User: How does a nanobody grip a helical surface that mixes acidic and basic side chains with nonpolar ones? The target is an SS18 N-terminal domain-containing protein from Boreoeutheria.

Target sequence: MLLLSPHLTTTELKAYLPSVLLLMDWLRGKVETIQRLLEENDQLIRCIVEYQNKGRANECIQCQLVLHRNLIYLATIADASPTSTSKAME

Starting nanobody: QVQLQESGGGLVQAGGSLRLSCAVSGITFSRASMYWYRQAPGKQRELVAIIFILGNEVYADSAKGRFTISRDNTKNTVYLQMDNLKPEDTAVYYCNADDRYGDYWGQGTQVTVSS

The predicted pose of the binder on its target:
């Protein structure tokens, strides 16, 4: 039986620790995913500018489609956030 | 020290296949976008393919449908599978990495496609 007090025994701490470590790893993974999306978007924007300047329409369009998909995915993550009540309209 | 080492080039007959590899060290590979470029004699270096950090791929018109870029982050390696090769594909192929801190190039590997 788990106590709700701040004074947990060593045995109770050992029972909680694996779940907390899993949650912390999940959160770290989520933050890393967002960071990698933002990094990829920065690289995509630089590619779009470069290929526009070189007249490489095909490569530019491919980069734009990837960027668009990444932005939609980021928006989906933002809408799932517990603090996204400001987006609950209509 | 950043190192990009291409391999897998060589001589192949038209219609054949080659797989290029580029082993990368000295950077965090999973945070780098990887590029293949090529340069034929007397021509400017041109893009062949890109694979971004999340695995999204971009191809030049000359490569679409024949070439496939891929990456293995556990081996810090990017690949270019080249199928249905044509004499026009003869060039030095360069591996290029771009992360937030730098732009890094390999020494190149020769691909020669005979008719």
């Amino acid at each position: 039986m788990l106590l709700l007090s701040p004074h947990l025994t060593t045995t109770e701490l050992k029972a909680y620790l694996p779940s907390v470590l899993l949650l912390m790893d999940w959160l770290r993974g989520k933050v890393e995913t967002i960071q990698r999306l933002l990094e990829e978007n920065d690289q995509l924007i630089r590619c779009i500018v470069e290929y526009q300047n070189k007249g490489r329409a095909n490569e530019c369009i491919q980069c734009q489609l990837v960027l668009h998909r990444n932005l939609i995915y980021l928006a989906t993550i933002a809408d799932a956030s517990p603090t996204s009540t400001s987006k609950a309209m209509e | 020290q950043v190192q990009l080492q291409e391999s897998g080039g060589g001589l192949v007959q038209a219609g054949g296949s080659l797989r290029l590899s580029c082993a990368v060290s000295g950077i965090t590979f999973s945070r780098a976008s990887m590029y293949w470029y090529r340069q034929a004699p007397g021509k400017q270096r041109e893009l062949v393919a890109i694979i971004f950090i999340l695995g999204n791929e971009v191809y030049a018109d000359s490569a679409k449908g024949r070439f496939t870029i891929s990456r293995d982050n556990t081996k810090n390696t990017v690949y270019l599978q080249m199928d249905n090769l044509k004499p026009e594909d003869t060039a030095v192929y360069y591996c290029n990495a771009d992360d937030r801190y730098g732009d890094y190039w390999g020494q190149g590997t020769q691909v020669t496609v005979s008719s």

Advisor: It has to cover nonpolar atoms while finding partners for any polar groups it buries. All structures and outcomes here are computed, so real binding may differ. Numbering is sequential along each chain, not an antibody scheme. Each design modifies the incumbent, the best so far, and is compared with it.

User: Binder R31 in CDR1 forms a salt bridge with target E39, and F52 in CDR2 rests against target E40, Q43, L44 and C47. Is R31→K/F52→D an upgrade?

Advisor: No, a large predicted downgrade, with no reliable pose. Lysine keeps its charge, so I suspect the aspartate, which trades a ring for a negative charge near target E40, but the replacements aren't separated.

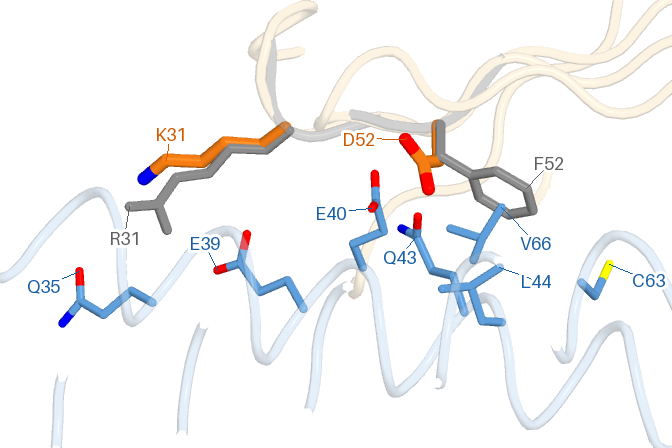
R31→K/F52→D overlaid on the earlier pose near target E39, E40, Q43 and L44, with old side chains gray, new ones orange and target residues blue. The close-ups each come from a single predicted structure, whose polar contacts are dashed; the discussion ignores those that don't recur across predictions.

User: Binder R100 in CDR3 leans on target E39. If I introduce F52→Y/R100→P, also altering that CDR2 ring, does binding go down?

Advisor: Yes, it is predicted to drop sharply, and the placement becomes uncertain. The added hydroxyl may fit poorly, or proline may distort CDR3.

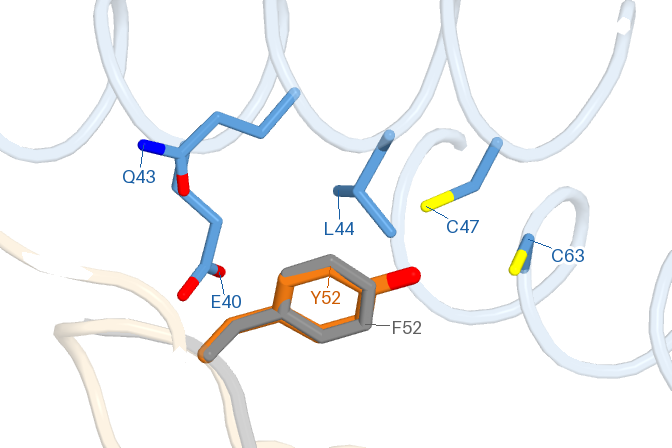
F52→Y overlaid on the earlier pose, with target E40, Q43, L44 and C47.

User: Binder S33 in CDR1 hydrogen-bonds to target Q43. I'm curious whether S33→N holds the target more firmly.

Advisor: No, far less firmly in the prediction. No convincing complex emerges. Asparagine can hydrogen-bond too, so its extra size is a plausible problem.

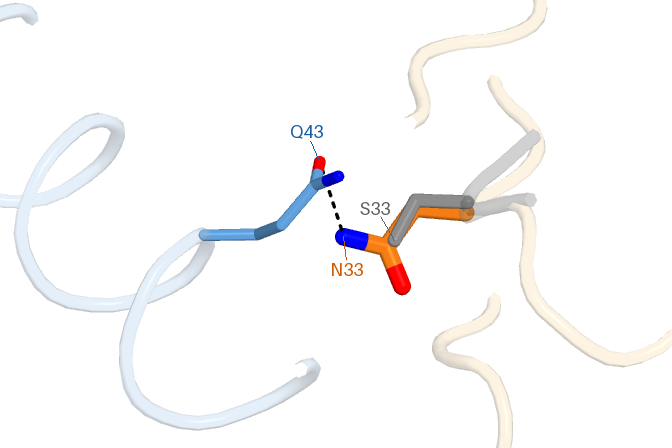
S33→N beside target Q43.

User: Binder S30 in CDR1 only grazes target R36. True or false: S30→E changes binding very little.

Advisor: True, as modelled. The glutamate finds no lasting partner despite the nearby arginine, perhaps because it stays in solvent.

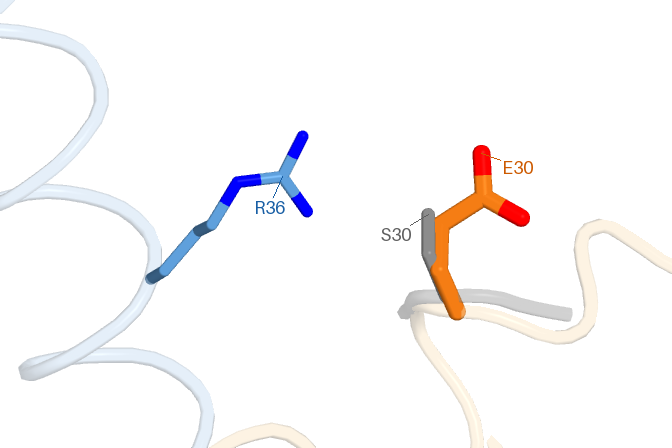
S30→E beside target R36.

User: Binder Y35 in CDR1 touches target C47, as F52 does. Explain what Y35→R/F52→G does to binding.

Advisor: It severely impairs predicted binding, leaving no dependable pose. Removing both rings probably uncovers the nonpolar patch around target C47.

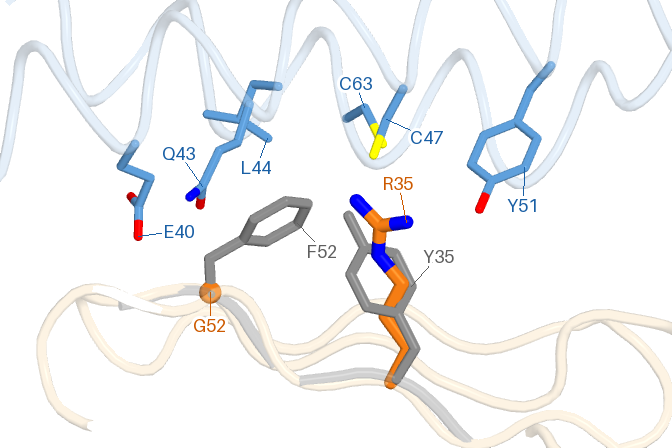
Y35→R/F52→G overlaid on the earlier pose, with target Q43, L44, C47 and Y51.

User: Binder I53 in CDR2 lies against target R36, E39 and E40, and its backbone bonds to E40. Predict the consequence of S33→N/I53→F, which also alters the partner of target Q43.

Advisor: Probably much weaker engagement, with no settled arrangement. S33→N does that alone, so this says little about phenylalanine.

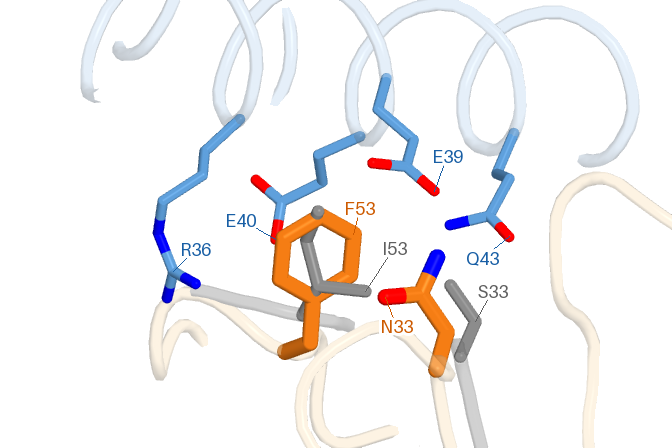
S33→N/I53→F with target R36, E39, E40 and Q43.

User: Binder N56 in CDR2 hydrogen-bonds to target E40 and R69 and touches V66. Is changing it together with that isoleucine, I53→Y/N56→S, an upgrade?

Advisor: No, a steep computed downgrade, without a trustworthy pose. Tyrosine may crowd the helix, or serine may be too short to span both partners.

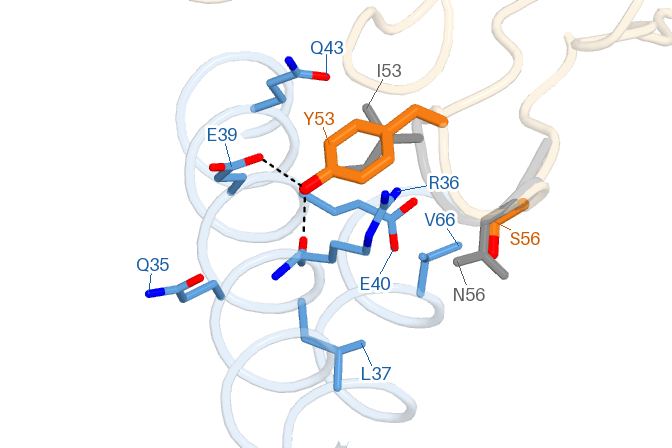
I53→Y/N56→S with target R36, E39, E40 and V66.

User: So if I introduce R31→G/N56→D, at the salt bridge to target E39 and the link between target E40 and R69, does binding go down?

Advisor: Yes, the prediction drops. Glycine makes no stable contact, and binder I53 loses target E39. D56 gains a salt bridge with target R69 but sits near the similarly charged E40. Lost contacts and repulsion could both contribute.

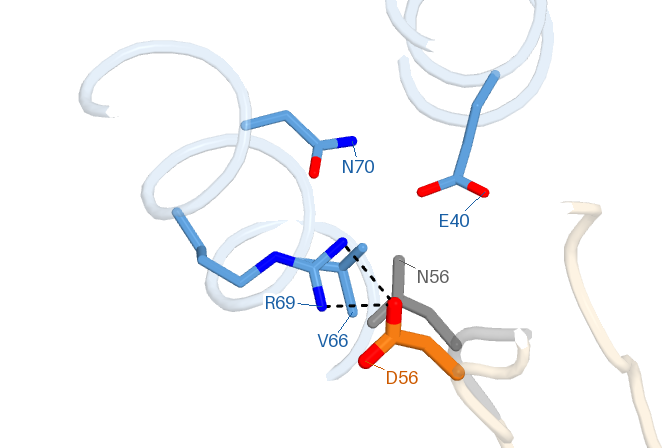
N56→D with target E40, V66 and R69.

User: Binder D98 in CDR3 pairs with target R46, and its backbone bonds to Q43. Does R31→N/D98→R, also changing the partner of target E39, hold more firmly?

Advisor: Yes, more firmly in the model, and it becomes the incumbent. R98 forms a salt bridge with target E50, while N31 hydrogen-bonds to target R36 and, through a backbone bond, Q43. Binder framework Y37 gains a hydrogen bond to target Y51, though binder V58 loses target C63. The new charge pair may help, but this design alone can't assign credit.

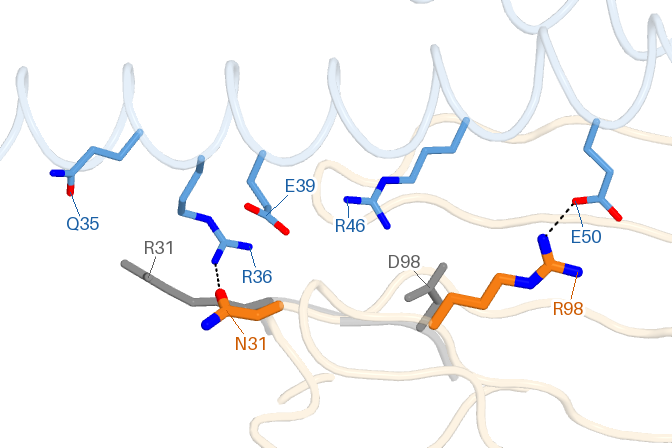
R31→N/D98→R with target R36, E39, R46 and E50.

User: Binder I53 now has backbone bonds to target R36 and E40, alongside its packing, and D99 in CDR3 brushes target Q43. True or false: I53→T/D99→N changes binding very little.

Advisor: False; predicted binding deteriorates badly. T53 hydrogen-bonds to target E40 but loses isoleucine's packing, and N99 stays peripheral. Binder S30, I50 and F52 each lose a contact too. A polar bond seems poor compensation for nonpolar bulk, although N99 may share responsibility.

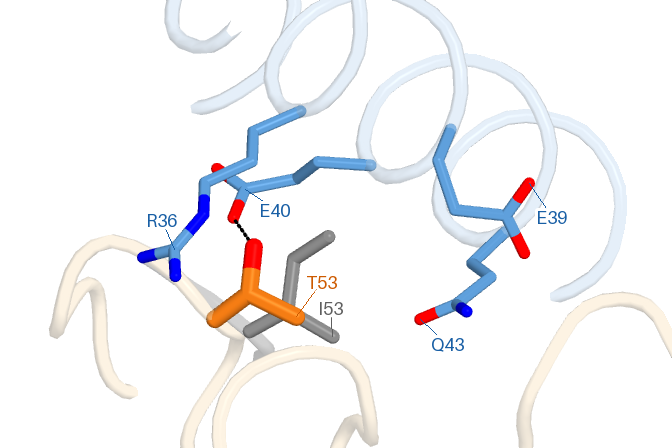
I53→T with target R36, E39, E40 and Q43.

User: Binder S30 now makes a backbone bond to target R36, while N56 still links target E40 and R69. Explain what S30→V/N56→I does.

Advisor: It greatly impairs modelled binding, and no credible pose remains. Isoleucine cannot supply the amide's hydrogen bonds, a likely cause, though valine isn't tested separately.

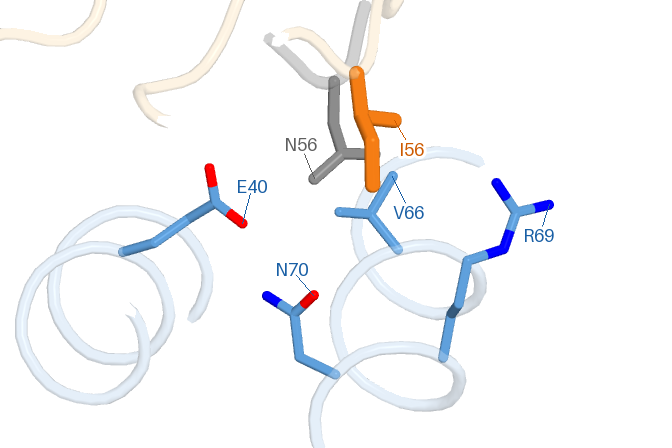
N56→I with target E40, V66 and R69.

User: Predict the consequence of N56→M alone, at that same link.

Advisor: Probably far weaker engagement. Methionine contacts target V66 and R69, but both hydrogen bonds vanish. Binder F52 and V58 gain contacts, while S30, I50 and F52 lose others. The position apparently needs an amide, which donates to glutamate and accepts from arginine.

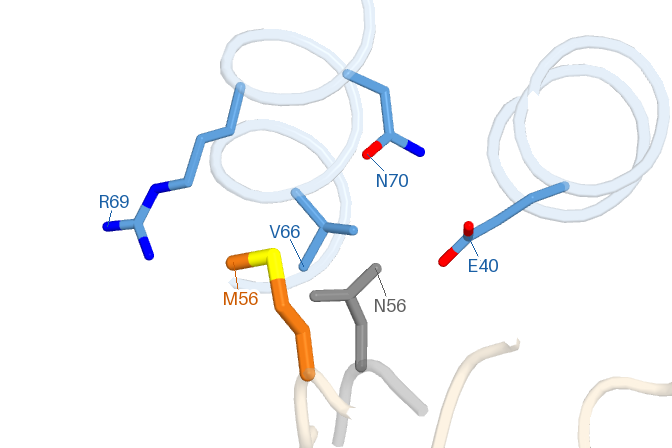
N56→M with target E40, V66 and R69.

User: Binder V58 in CDR2 nestles against target E59 and Q62. Is V58→S an upgrade?

Advisor: No, a major predicted downgrade, with the pose unresolved. Valine probably covers the carbon portions of these polar side chains, which serine does poorly.

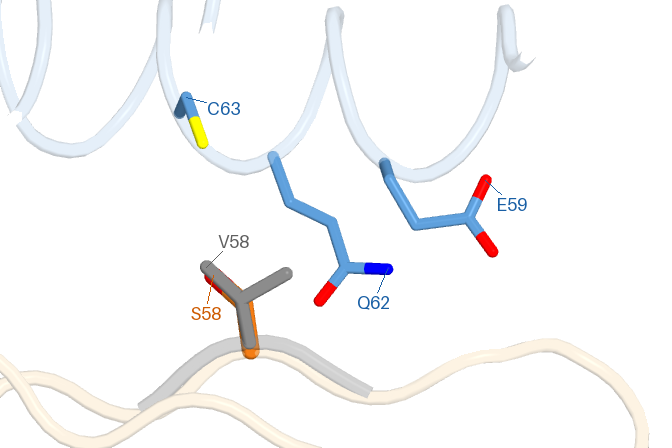
V58→S overlaid on the earlier pose, with target E59, Q62 and C63.

User: Binder Y59 in CDR2 makes backbone bonds to target N58 and Q62. If I introduce Y59→R, does binding go down?

Advisor: No, the prediction holds steady, so the incumbent stays. The bond to target N58 goes, that to Q62 persists, and binder V58 regains target C63. A backbone contact plausibly cares little about the side chain.

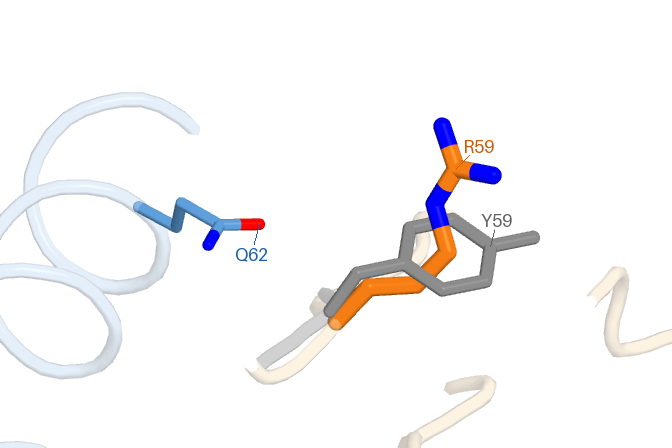
Y59→R beside target Q62.

User: Binder N31 bonds to target R36 and Q43. I'd appreciate your insight on whether N31→R holds more firmly.

Advisor: Yes, the computed grip is firmer, making this the incumbent. R31 restores the salt bridge with target E39, hydrogen-bonds to Q35 and packs against R36, apparently outweighing their like charges. Binder Y35 takes over the bond to target Q43 from S33. Only D98→R now differs from the start, so that replacement is favorable by itself.

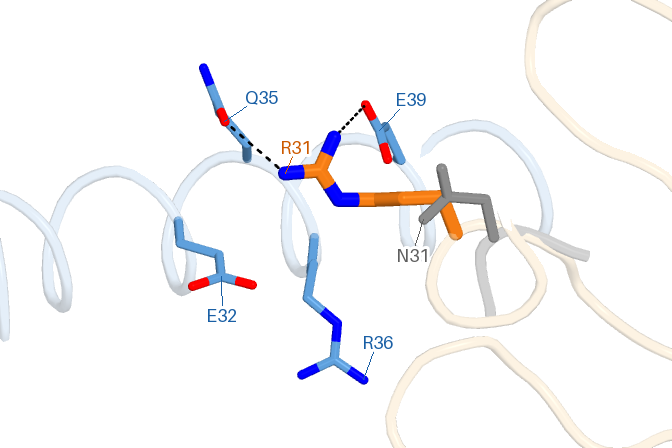
N31→R with target Q35, R36 and E39.

User: Binder F52 still contacts target E40, Q43, L44 and C47. True or false: F52→Y alone changes binding very little.

Advisor: False; modelled binding deteriorates. The pose shifts, and tyrosine keeps target E40 and L44 but exchanges Q43 and C47 for V66. Binder R31 switches its salt bridge from target E39 to E32. The hydroxyl seems hard to accommodate where the plain ring sits.

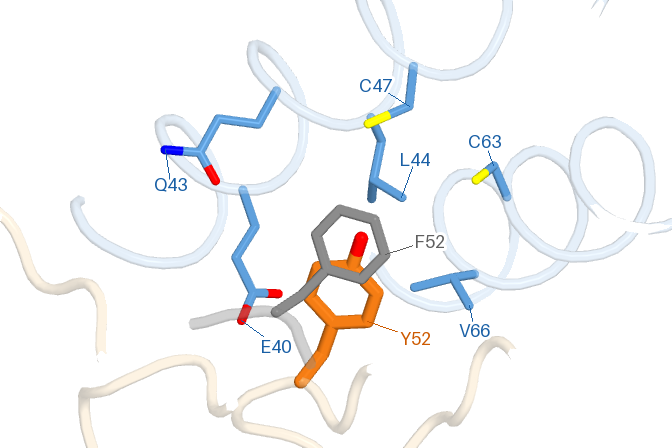
F52→Y with target E40, Q43, L44, C47 and V66.

User: Binder Y35 bonds to target Q43 and touches C47, and Y59 has its backbone bonds to target N58 and Q62. Explain what Y35→F/Y59→S does.

Advisor: It enhances predicted binding and is carried forward. F35 keeps target C47 without the hydrogen bond, and S59 keeps only the backbone bond to target Q62. These contacts don't explain the gain, and neither replacement is isolated.

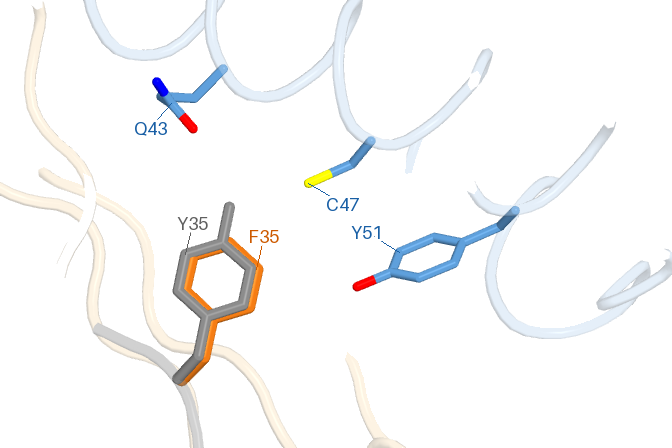
Y35→F with target Q43, C47 and Y51.

User: Which design is best overall?

Advisor: The one carrying Y35→F/Y59→S/D98→R. It is predicted to bind far better than the start, with a confidently modelled interface.

Final sequence: QVQLQESGGGLVQAGGSLRLSCAVSGITFSRASMFWYRQAPGKQRELVAIIFILGNEVSADSAKGRFTISRDNTKNTVYLQMDNLKPEDTAVYYCNARDRYGDYWGQGTQVTVSS

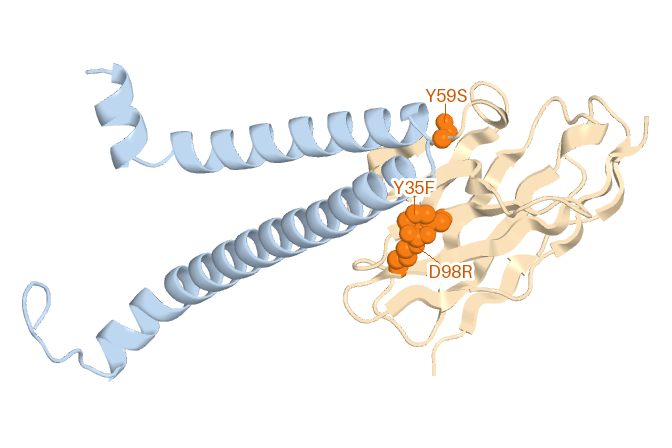
The final complex, with the target pale blue, the binder pale orange and side chains differing from the start as orange spheres.

User: What does this target want from a binder?

Advisor: The predictions favor a closely fitted CDR2: phenylalanine at binder 52 against target L44 and C47, isoleucine at 53 along target R36 to E40, asparagine at 56 between target E40 and R69, and valine at 58 against target E59 and Q62. Around it, they favor arginines at binder 31 and 98 to pair with target E39 and E50, a small serine at 33, and a ring at 35 over target C47.

Binder 30 tolerates glutamate, and 59 accepts quite different side chains. The predictions argue against enlarging 33, adding a hydroxyl at 52, making 56 nonpolar or shrinking 58 to serine. Changes at 53 also fare poorly, though always alongside another replacement.